# Shaping a minibinder against phosphoribosylglycinamide formyltransferase

The surface this binder covers on phosphoribosylglycinamide formyltransferase is a patchwork of loops and helices, with a mix of charged, polar and nonpolar residues.

The target sequence: MPRPIKLAVLISGGGTTLKNLIDKIDAGQLNAQIVVVISNTPHAKGLRFAEEAGIEHHVLDWNRYESPEKFSQDVFALCRSKRAKLVVLAGFLKKLVIPNDFFGRVVNIHPALIPAFCGKGFYGRHVHEAVLKYGAKLSGCTVHFADNEYDHGPIILQKVVPVLDDDTPETLAARVFEAECEAYPEAIRLIAENRVEIRGRKVYIHPAESDEEEELP

The 70-residue starting minibinder: MVYNYAGRNFTDEEIEKLIREFAWYLKYDYGGDSGDTAEEIYQDAKDEIISALENGDFEFLEIFAPELFQ

Predicted structure:
């Protein structure tokens, strides 16, 4: 078996995306190792999932830093020290200034089909409320590389869900989260398999090596 | 009532809106059944929102109520 990809997971809140990743790893459905969980606040309830799983976790308290740059320096220094190959944003709500050595190594998931319902002002409840108010019939989630602008990095993959006539923001959020629980591990797996190539704004997904090798008679 | 945080004025209603929007995020970031009560979630959200107000972290606060920062 290939070595598990080393992940640093960043959280700001309840950590349900972190919990899903832990569950997929424990079930043998994702060949990864979470080497560190980092929270920007001691109030992130998701830290309990790291503790319960025996995963090293740290609070780098945003409120004690003089700038996003200084905060980011410590975040990425910790990620380097743990040899994380990929930084996974999992409900992380603070600005990161991504250093050059982590370009293409930070991923995020957004609960809408980018470019729709993304960018400034589209977080949490506002996303699903906007979808419902517009009358969209489809929603979903988007896994993308993070850059230093909201929701603008190259898209790795998207999963579609239906919007139902009687949906509330809460029921739609739950359905989108179910899709996120499949999408994020799939994107991480593709990266771990070296199947993801960034060319400008586009991501190309290469076939698995076993699929590329044909035995000729 | 009006409160001044980091040179900006906020009404009780605006602060409560920020708390409720963040509480919604905390609730659904748990994937549903967290075991936390509505009161526990509200208090955690309130603590974070008040801390952000005191520190002038308006970029964070704008995430949850963008209309207050236009």
């Amino acid at each position: 078996m290939p070595r598990p990809i080393k992940l640093a997971v960043l959280i700001s809140g309840g950590g349900t995306t972190l919990k899903n990743l832990i569950d997929k790893i424990d079930a043998g459905q994702l060949n990864a190792q979470i080497v560190v969980v980092i929270s920007n606040t001691p109030h992130a309830k998701g830290l309990r999932f790291a503790e319960e799983a025996g995963i090293e976790h740290h609070v780098l308290d945003w409120n004690r830093y003089e700038s996003p740059e200084k905060f980011s320096q410590d975040v990425f220094a910790l990620c380097r020290s743990k040899r994380a190959k990929l930084v996974v944003l999992a409900g992380f709500l603070k600005k990161l200034v991504i250093p050059n050595d982590f370009f293409g190594r930070v991923v995020n998931i957004h609960p809408a089909l980018i470019p729709a319902f993304c960018g400034k002002g589209f977080y949490g409840r506002h996303v699903h409320e906007a979808v419902l108010k517009y009358g969209a019939k489809l929603s979903g989630c988007t896994v993308h590389f993070a850059d230093n602008e909201y929701d603008h990095g190259p898209i790795i993959l998207q999963k579609v869900v239906p919007v139902l006539d009687d949906d509330t923001p809460e029921t739609l959020a739950a359905r989108v989260f179910e899709a996120e629980c499949e999408a994020y591990p799939e994107a991480i797996r593709l990266i771990a398999e070296n199947r993801v190539e960034i060319r400008g704004r586009k991501v190309y997904i290469h076939p698995a090596e076993s699929d590329e090798e044909e035995e000729l008679p | 009532m009006v409160y001044n945080y980091a040179g900006r004025n906020f009404t009780d209603e605006e602060i409560e809106k920020l708390i409720r929007e963040f509480a919604w995020y905390l609730k659904y970031d748990y994937g549903g059944d967290s075991g936390d009560t509505a009161e526990e979630i509200y208090q955690d959200a309130k603590d974070e929102i008040i801390s952000a107000l005191e520190n002038g972290d308006f970029e964070f606060l704008e995430i949850f109520a963008p209309e207050l920062f236009q």

Every structure and outcome here comes from computation, with no binding measured. The starting design has no reliably predicted position on the target. Each variant is made from the best design so far and compared with it.

## Around target Leu93 and the glycine-rich loop

True or false: methionine in place of binder Ile63 would boost affinity for the target. True, predicted affinity goes up. The binder now settles into a defined position, with Met63, in its third helix, against target Leu93 and Tyr123. A flexible, unbranched side chain may fit this hydrophobic pair better than isoleucine does. We keep it.

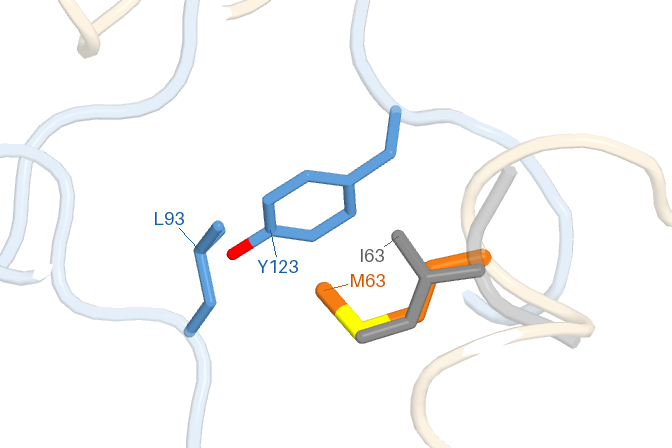
Methionine in place of Ile63, with the old side chain gray, the new one orange, and target Leu93 and Tyr123 blue. In every panel, a dashed line is a polar contact in that particular model; some don't hold up in repeat predictions, and the text doesn't count them.

Say whether tyrosine in place of Phe22, with histidine in place of Asn55, raises binding. It does in the prediction, and both stay. In the first helix, Phe22 rests on target Leu93, whereas Tyr22 only brushes it, along with Ser12 and Gly13. In the second, His55 trades a hydrogen bond to target Asn63 for packing. Binder Leu26, Asp44 and Asp47 gain contact with target Gly13, Lys45 and His43, respectively. That wider footprint may explain the gain, but neither mutation can take sole credit.

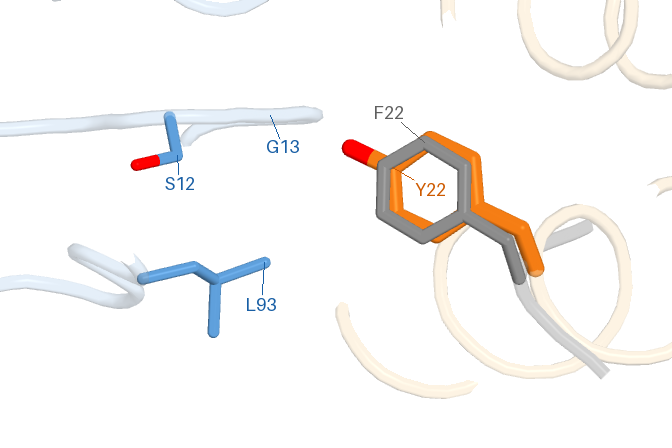
Tyrosine in place of Phe22, with target Ser12, Gly13 and Leu93.

Would glutamate in place of Tyr30 hurt how this binder sticks? No, it is actually predicted to help. Tyr30, in the first helix, leans on target Thr16. Glu30 hydrogen-bonds to the backbone of target Gly14 and makes a backbone hydrogen bond with Thr16. Glycine-rich loops often expose backbone NH groups, which would suit a carboxylate. Binder Glu21, Trp24 and Tyr25 also gain packing on target Arg125, His128 and Gly124. Glu30 carries forward.

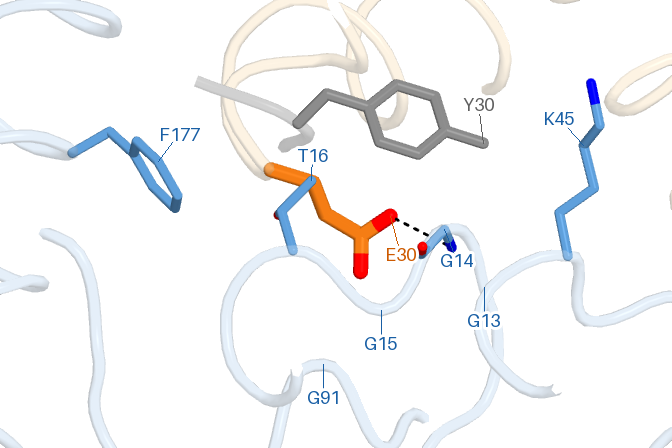
Glutamate in place of Tyr30, with target Gly13, Gly14, Gly15 and Thr16.

How do asparagine in place of Tyr25, glutamine in place of Asp47 and methionine in place of Asp57 look for binding? Very poor; predicted binding deteriorates sharply, so we discard them. Beforehand, Tyr25 lies against target Leu93 and Gly124, Asp47 grazes target His43, and loop residue Asp57 hydrogen-bonds to target Trp62 and pairs with Lys94. Afterward, the binder cannot be placed reliably. Losing the ring or the salt bridge could be responsible.

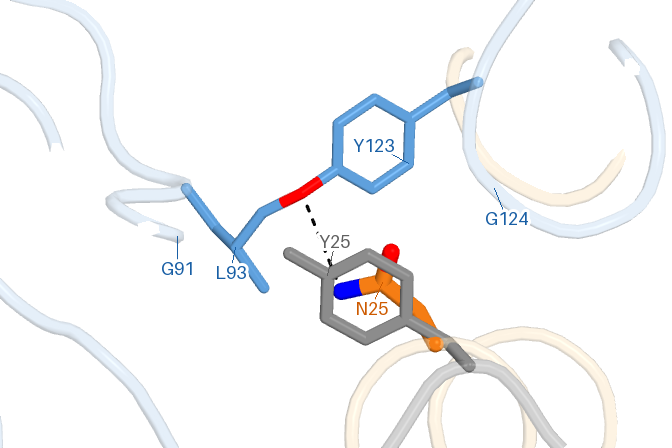
Asparagine in place of Tyr25, with target Gly91, Leu93, Tyr123 and Gly124.

True or false: tyrosine in place of Met63 would boost affinity. False; predicted affinity drops steeply. Tyr63 keeps target Tyr123 but exchanges Leu93 for Lys120. Binder Phe64 also leaves target Leu93, and Glu21 loses its salt bridge to target Arg125. The bulkier ring seems to disturb its neighbors, and new contacts, including more packing on target Tyr123, do not compensate. Methionine stays.

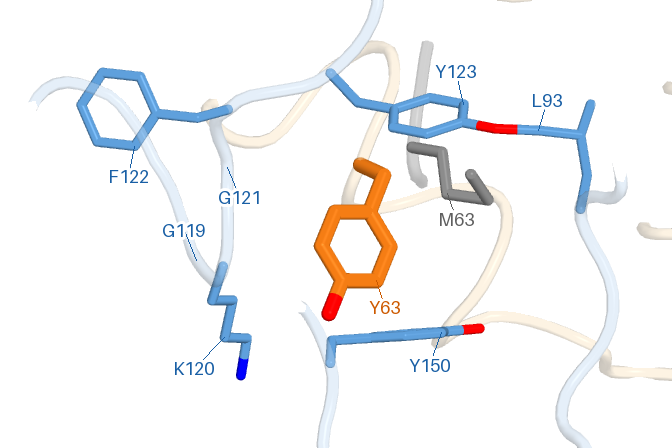
Tyrosine in place of Met63, with target Leu93, Lys120 and Tyr123.

## From target Gly124 across to His43

Say whether serine in place of Asp29, glutamate in place of Ser34 and proline in place of Asp47 raise binding. They are predicted to, and all carry forward. Asp29, in the first helix, hydrogen-bonds to target Gly124 and His128, while Ser29 merely skims the surface. Loop position 34 has no lasting contact either way. Pro47 turns a glancing touch on target His43 into packing, which may help. Since binder Tyr22, Trp24 and Tyr25 each lose some packing, the contacts explain this gain poorly.

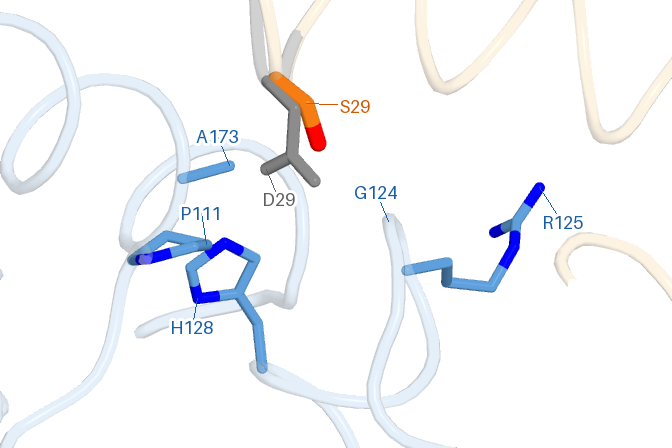
Serine in place of Asp29, with target Gly124, Arg125 and His128.

Would phenylalanine in place of Tyr25, tyrosine in place of Glu30, alanine in place of Glu62 and tyrosine in place of Met63 hurt binding? Yes, they are predicted to hurt badly, and none is kept. The binder no longer has a dependable position. The original residues supply packing on target Leu93 and Tyr123, hydrogen bonds to the glycine-rich loop, and Glu62's salt bridge to target Lys120. Any of these losses could matter.

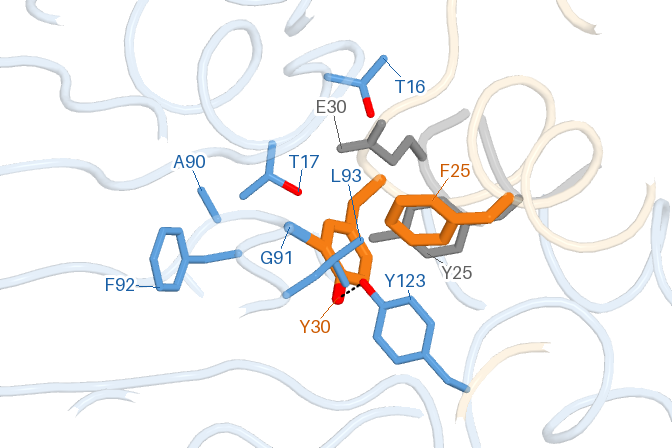
Tyrosine in place of Glu30 and phenylalanine in place of Tyr25, with target Thr16, Leu93 and Tyr123.

How does serine in place of Ala52 look for binding? Unremarkable, with predicted binding about unchanged. Neither residue at this second-helix position holds a contact with the target, so the hydroxyl presumably has little to offer. Alanine remains in the best design so far.

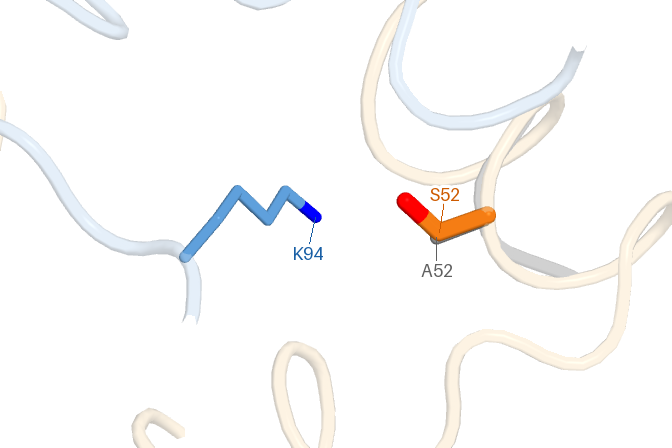
Serine in place of Ala52, with target Lys94.

True or false: aspartate in place of Glu16, alanine in place of Gly32, aspartate in place of Ser51 and serine in place of Ala52 would boost affinity. True, computed affinity rises, and we adopt the set. Binder positions 16 and 52 still lack lasting contacts, and loop position 32 still grazes target Thr16. Asp51 preserves serine's hydrogen bond to target Asn63 and adds packing on His43, although it sits near the like charge of target Asp61. The packing may contribute, but this variant does not isolate it.

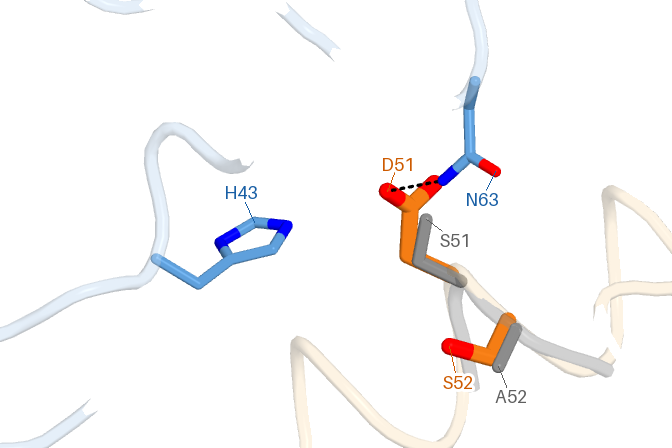
Aspartate in place of Ser51 and serine in place of Ala52, with target His43 and Asn63.

## The binder's first and third helices

Say whether tyrosine in place of each of Glu21, Gly31 and Phe60, with phenylalanine in place of Tyr28, raises binding. It doesn't; predicted binding falls far, and we drop the set. Tyr21 meets target His126, giving up glutamate's salt bridge to Arg125. Where loop residue Gly31 brushes target Thr16 and Phe177, Tyr31 presses on target Gly14. Positions 28 and 60 keep their partners, but the whole binder shifts. Lost charge pairing and added bulk in the loop are both plausible causes.

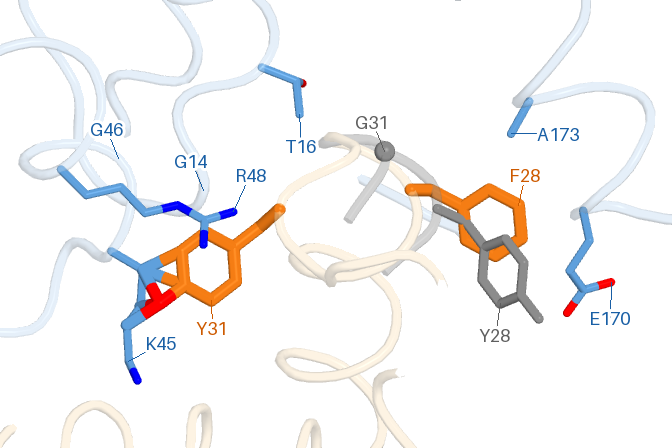
Tyrosine in place of Gly31 and phenylalanine in place of Tyr28, with target Gly14, Thr16 and Glu170, and the old binder overlaid on the new pose.

Would histidine in place of Tyr22 hurt how the binder sticks? Yes, it's predicted to hurt. By now Tyr22 hydrogen-bonds to the backbone of target Ser12. His22 makes no persistent contact, probably because it is too short to reach. We retain tyrosine.

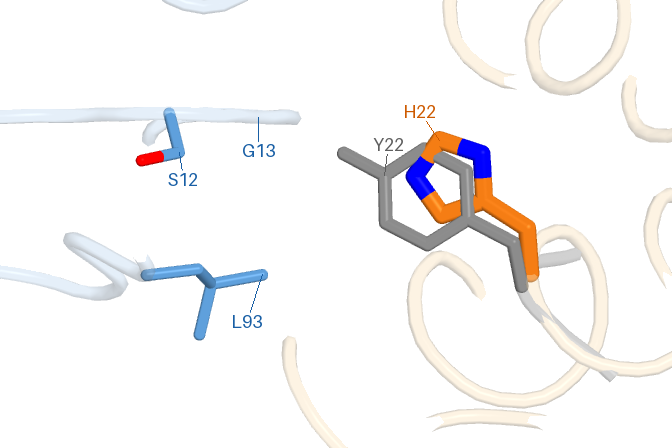
Histidine in place of Tyr22, with target Ser12, Gly13 and Leu93.

How does tyrosine in place of Met63 look in this updated binder? Poor; modelled binding deteriorates, though less than before. Tyr63 again holds target Tyr123 and lets go of Leu93. This suggests that methionine, which stays, is valuable for spanning both.

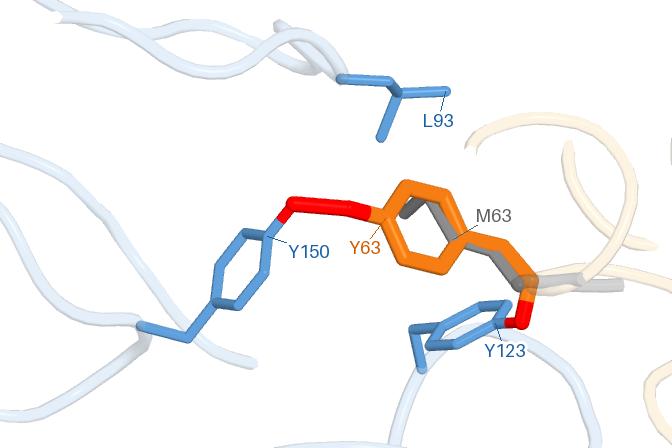
Tyrosine in place of Met63, with target Leu93, Tyr123 and Tyr150.

True or false: tyrosine in place of Trp24 would boost affinity. False; predicted affinity plunges. From the first helix, Trp24 spreads across target Gly124, Arg125, Pro169, Glu170 and Ala173, and hydrogen-bonds to Glu170. Tyr24 retains only target Arg125, while binder Phe64 and Pro66 lose their hold on target His126. The smaller ring apparently cannot fill the same space, so tryptophan remains.

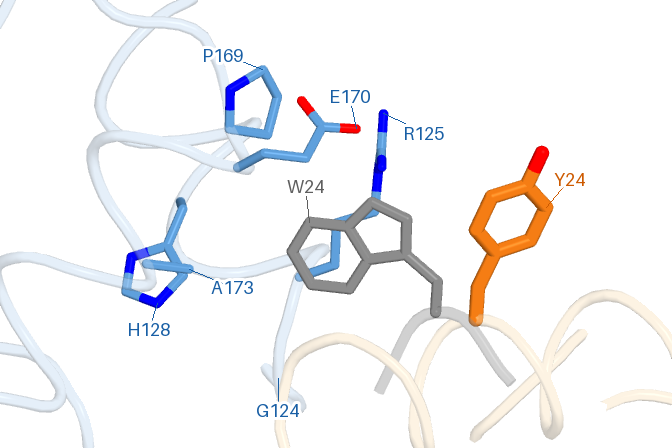
Tyrosine in place of Trp24, with target Arg125, Pro169, Glu170 and Ala173.

Say whether phenylalanine in place of Tyr25, with methionine in place of Leu26, raises binding. It doesn't; the pair lowers predicted binding and is set aside. Phe25 keeps target Leu93 and adds Gly124. Met26 abandons leucine's packing on target Gly13 and only grazes Lys45. Leucine may fit that loop better, though the missing tyrosine hydroxyl could also count.

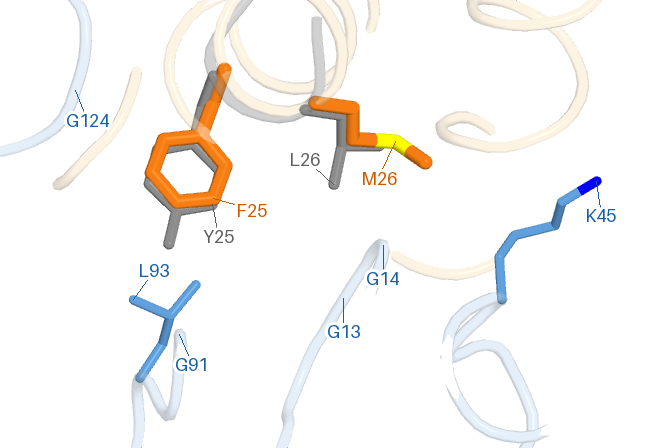
Phenylalanine in place of Tyr25 and methionine in place of Leu26, with target Gly13, Lys45, Leu93 and Gly124.

Would glutamine in place of Trp24, glutamate in place of Asp57 and lysine in place of Pro66 hurt binding? Yes, the predicted loss is large, and we reject them. Gln24 reduces tryptophan's broad contact to a light touch on target Arg125. Glu57 still bonds to target Trp62 but loses the Lys94 salt bridge, and loop residue Lys66 gives up proline's packing on target His126. Binder Glu21 also loses its salt bridge. Removing tryptophan is a likely contributor, given the tyrosine result at that position.

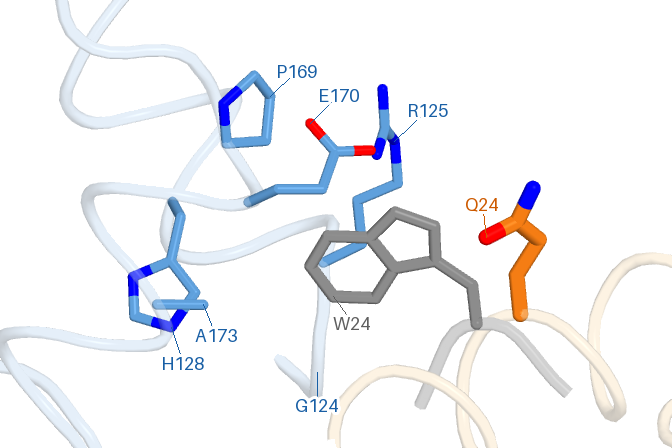
Glutamine in place of Trp24, with target Arg125, Pro169, Glu170 and Ala173.

## The interface as a whole

The best design overall: MVYNYAGRNFTDEEIDKLIREYAWYLKYSEGADEGDTAEEIYQDAKPEIIDSLEHGDFEFLEMFAPELFQ

It carries Asp16, Tyr22, Ser29, Glu30, Ala32, Glu34, Pro47, Asp51, Ser52, His55 and Met63. It is predicted to bind far better than the start, with a confidently modelled interface.

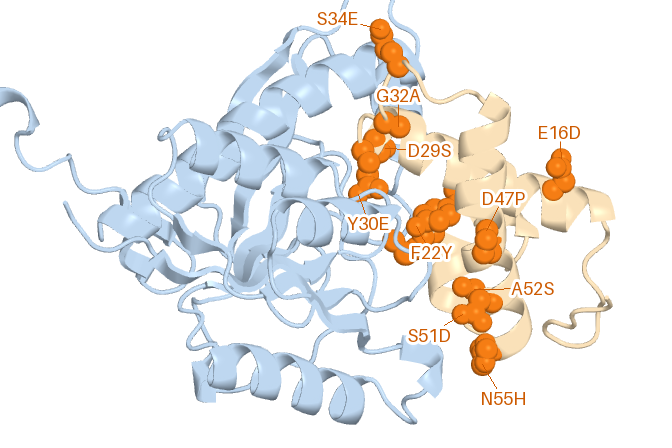
The final complex, with the target pale blue, the binder pale orange, and side chains that differ from the start as orange spheres.

So what does this target want? On the binder's first helix, the predictions favor tryptophan at 24 to span target Arg125 through its neighbors Pro169 and Glu170, tyrosine at 22 to reach target Ser12, and glutamate at 30 to bond with the glycine-rich loop. On the third, they favor flexible, hydrophobic methionine at 63 against target Leu93 and Tyr123.

With less certainty, because these positions change only in groups, they favor acidic residues at 21 and 57 paired with target Arg125 and Lys94, tyrosine at 25 and leucine at 26 for packing, and Pro47 and Asp51 beside target His43. They disfavor smaller side chains at 24, histidine at 22, tyrosine at 63, and combinations that break those salt bridges.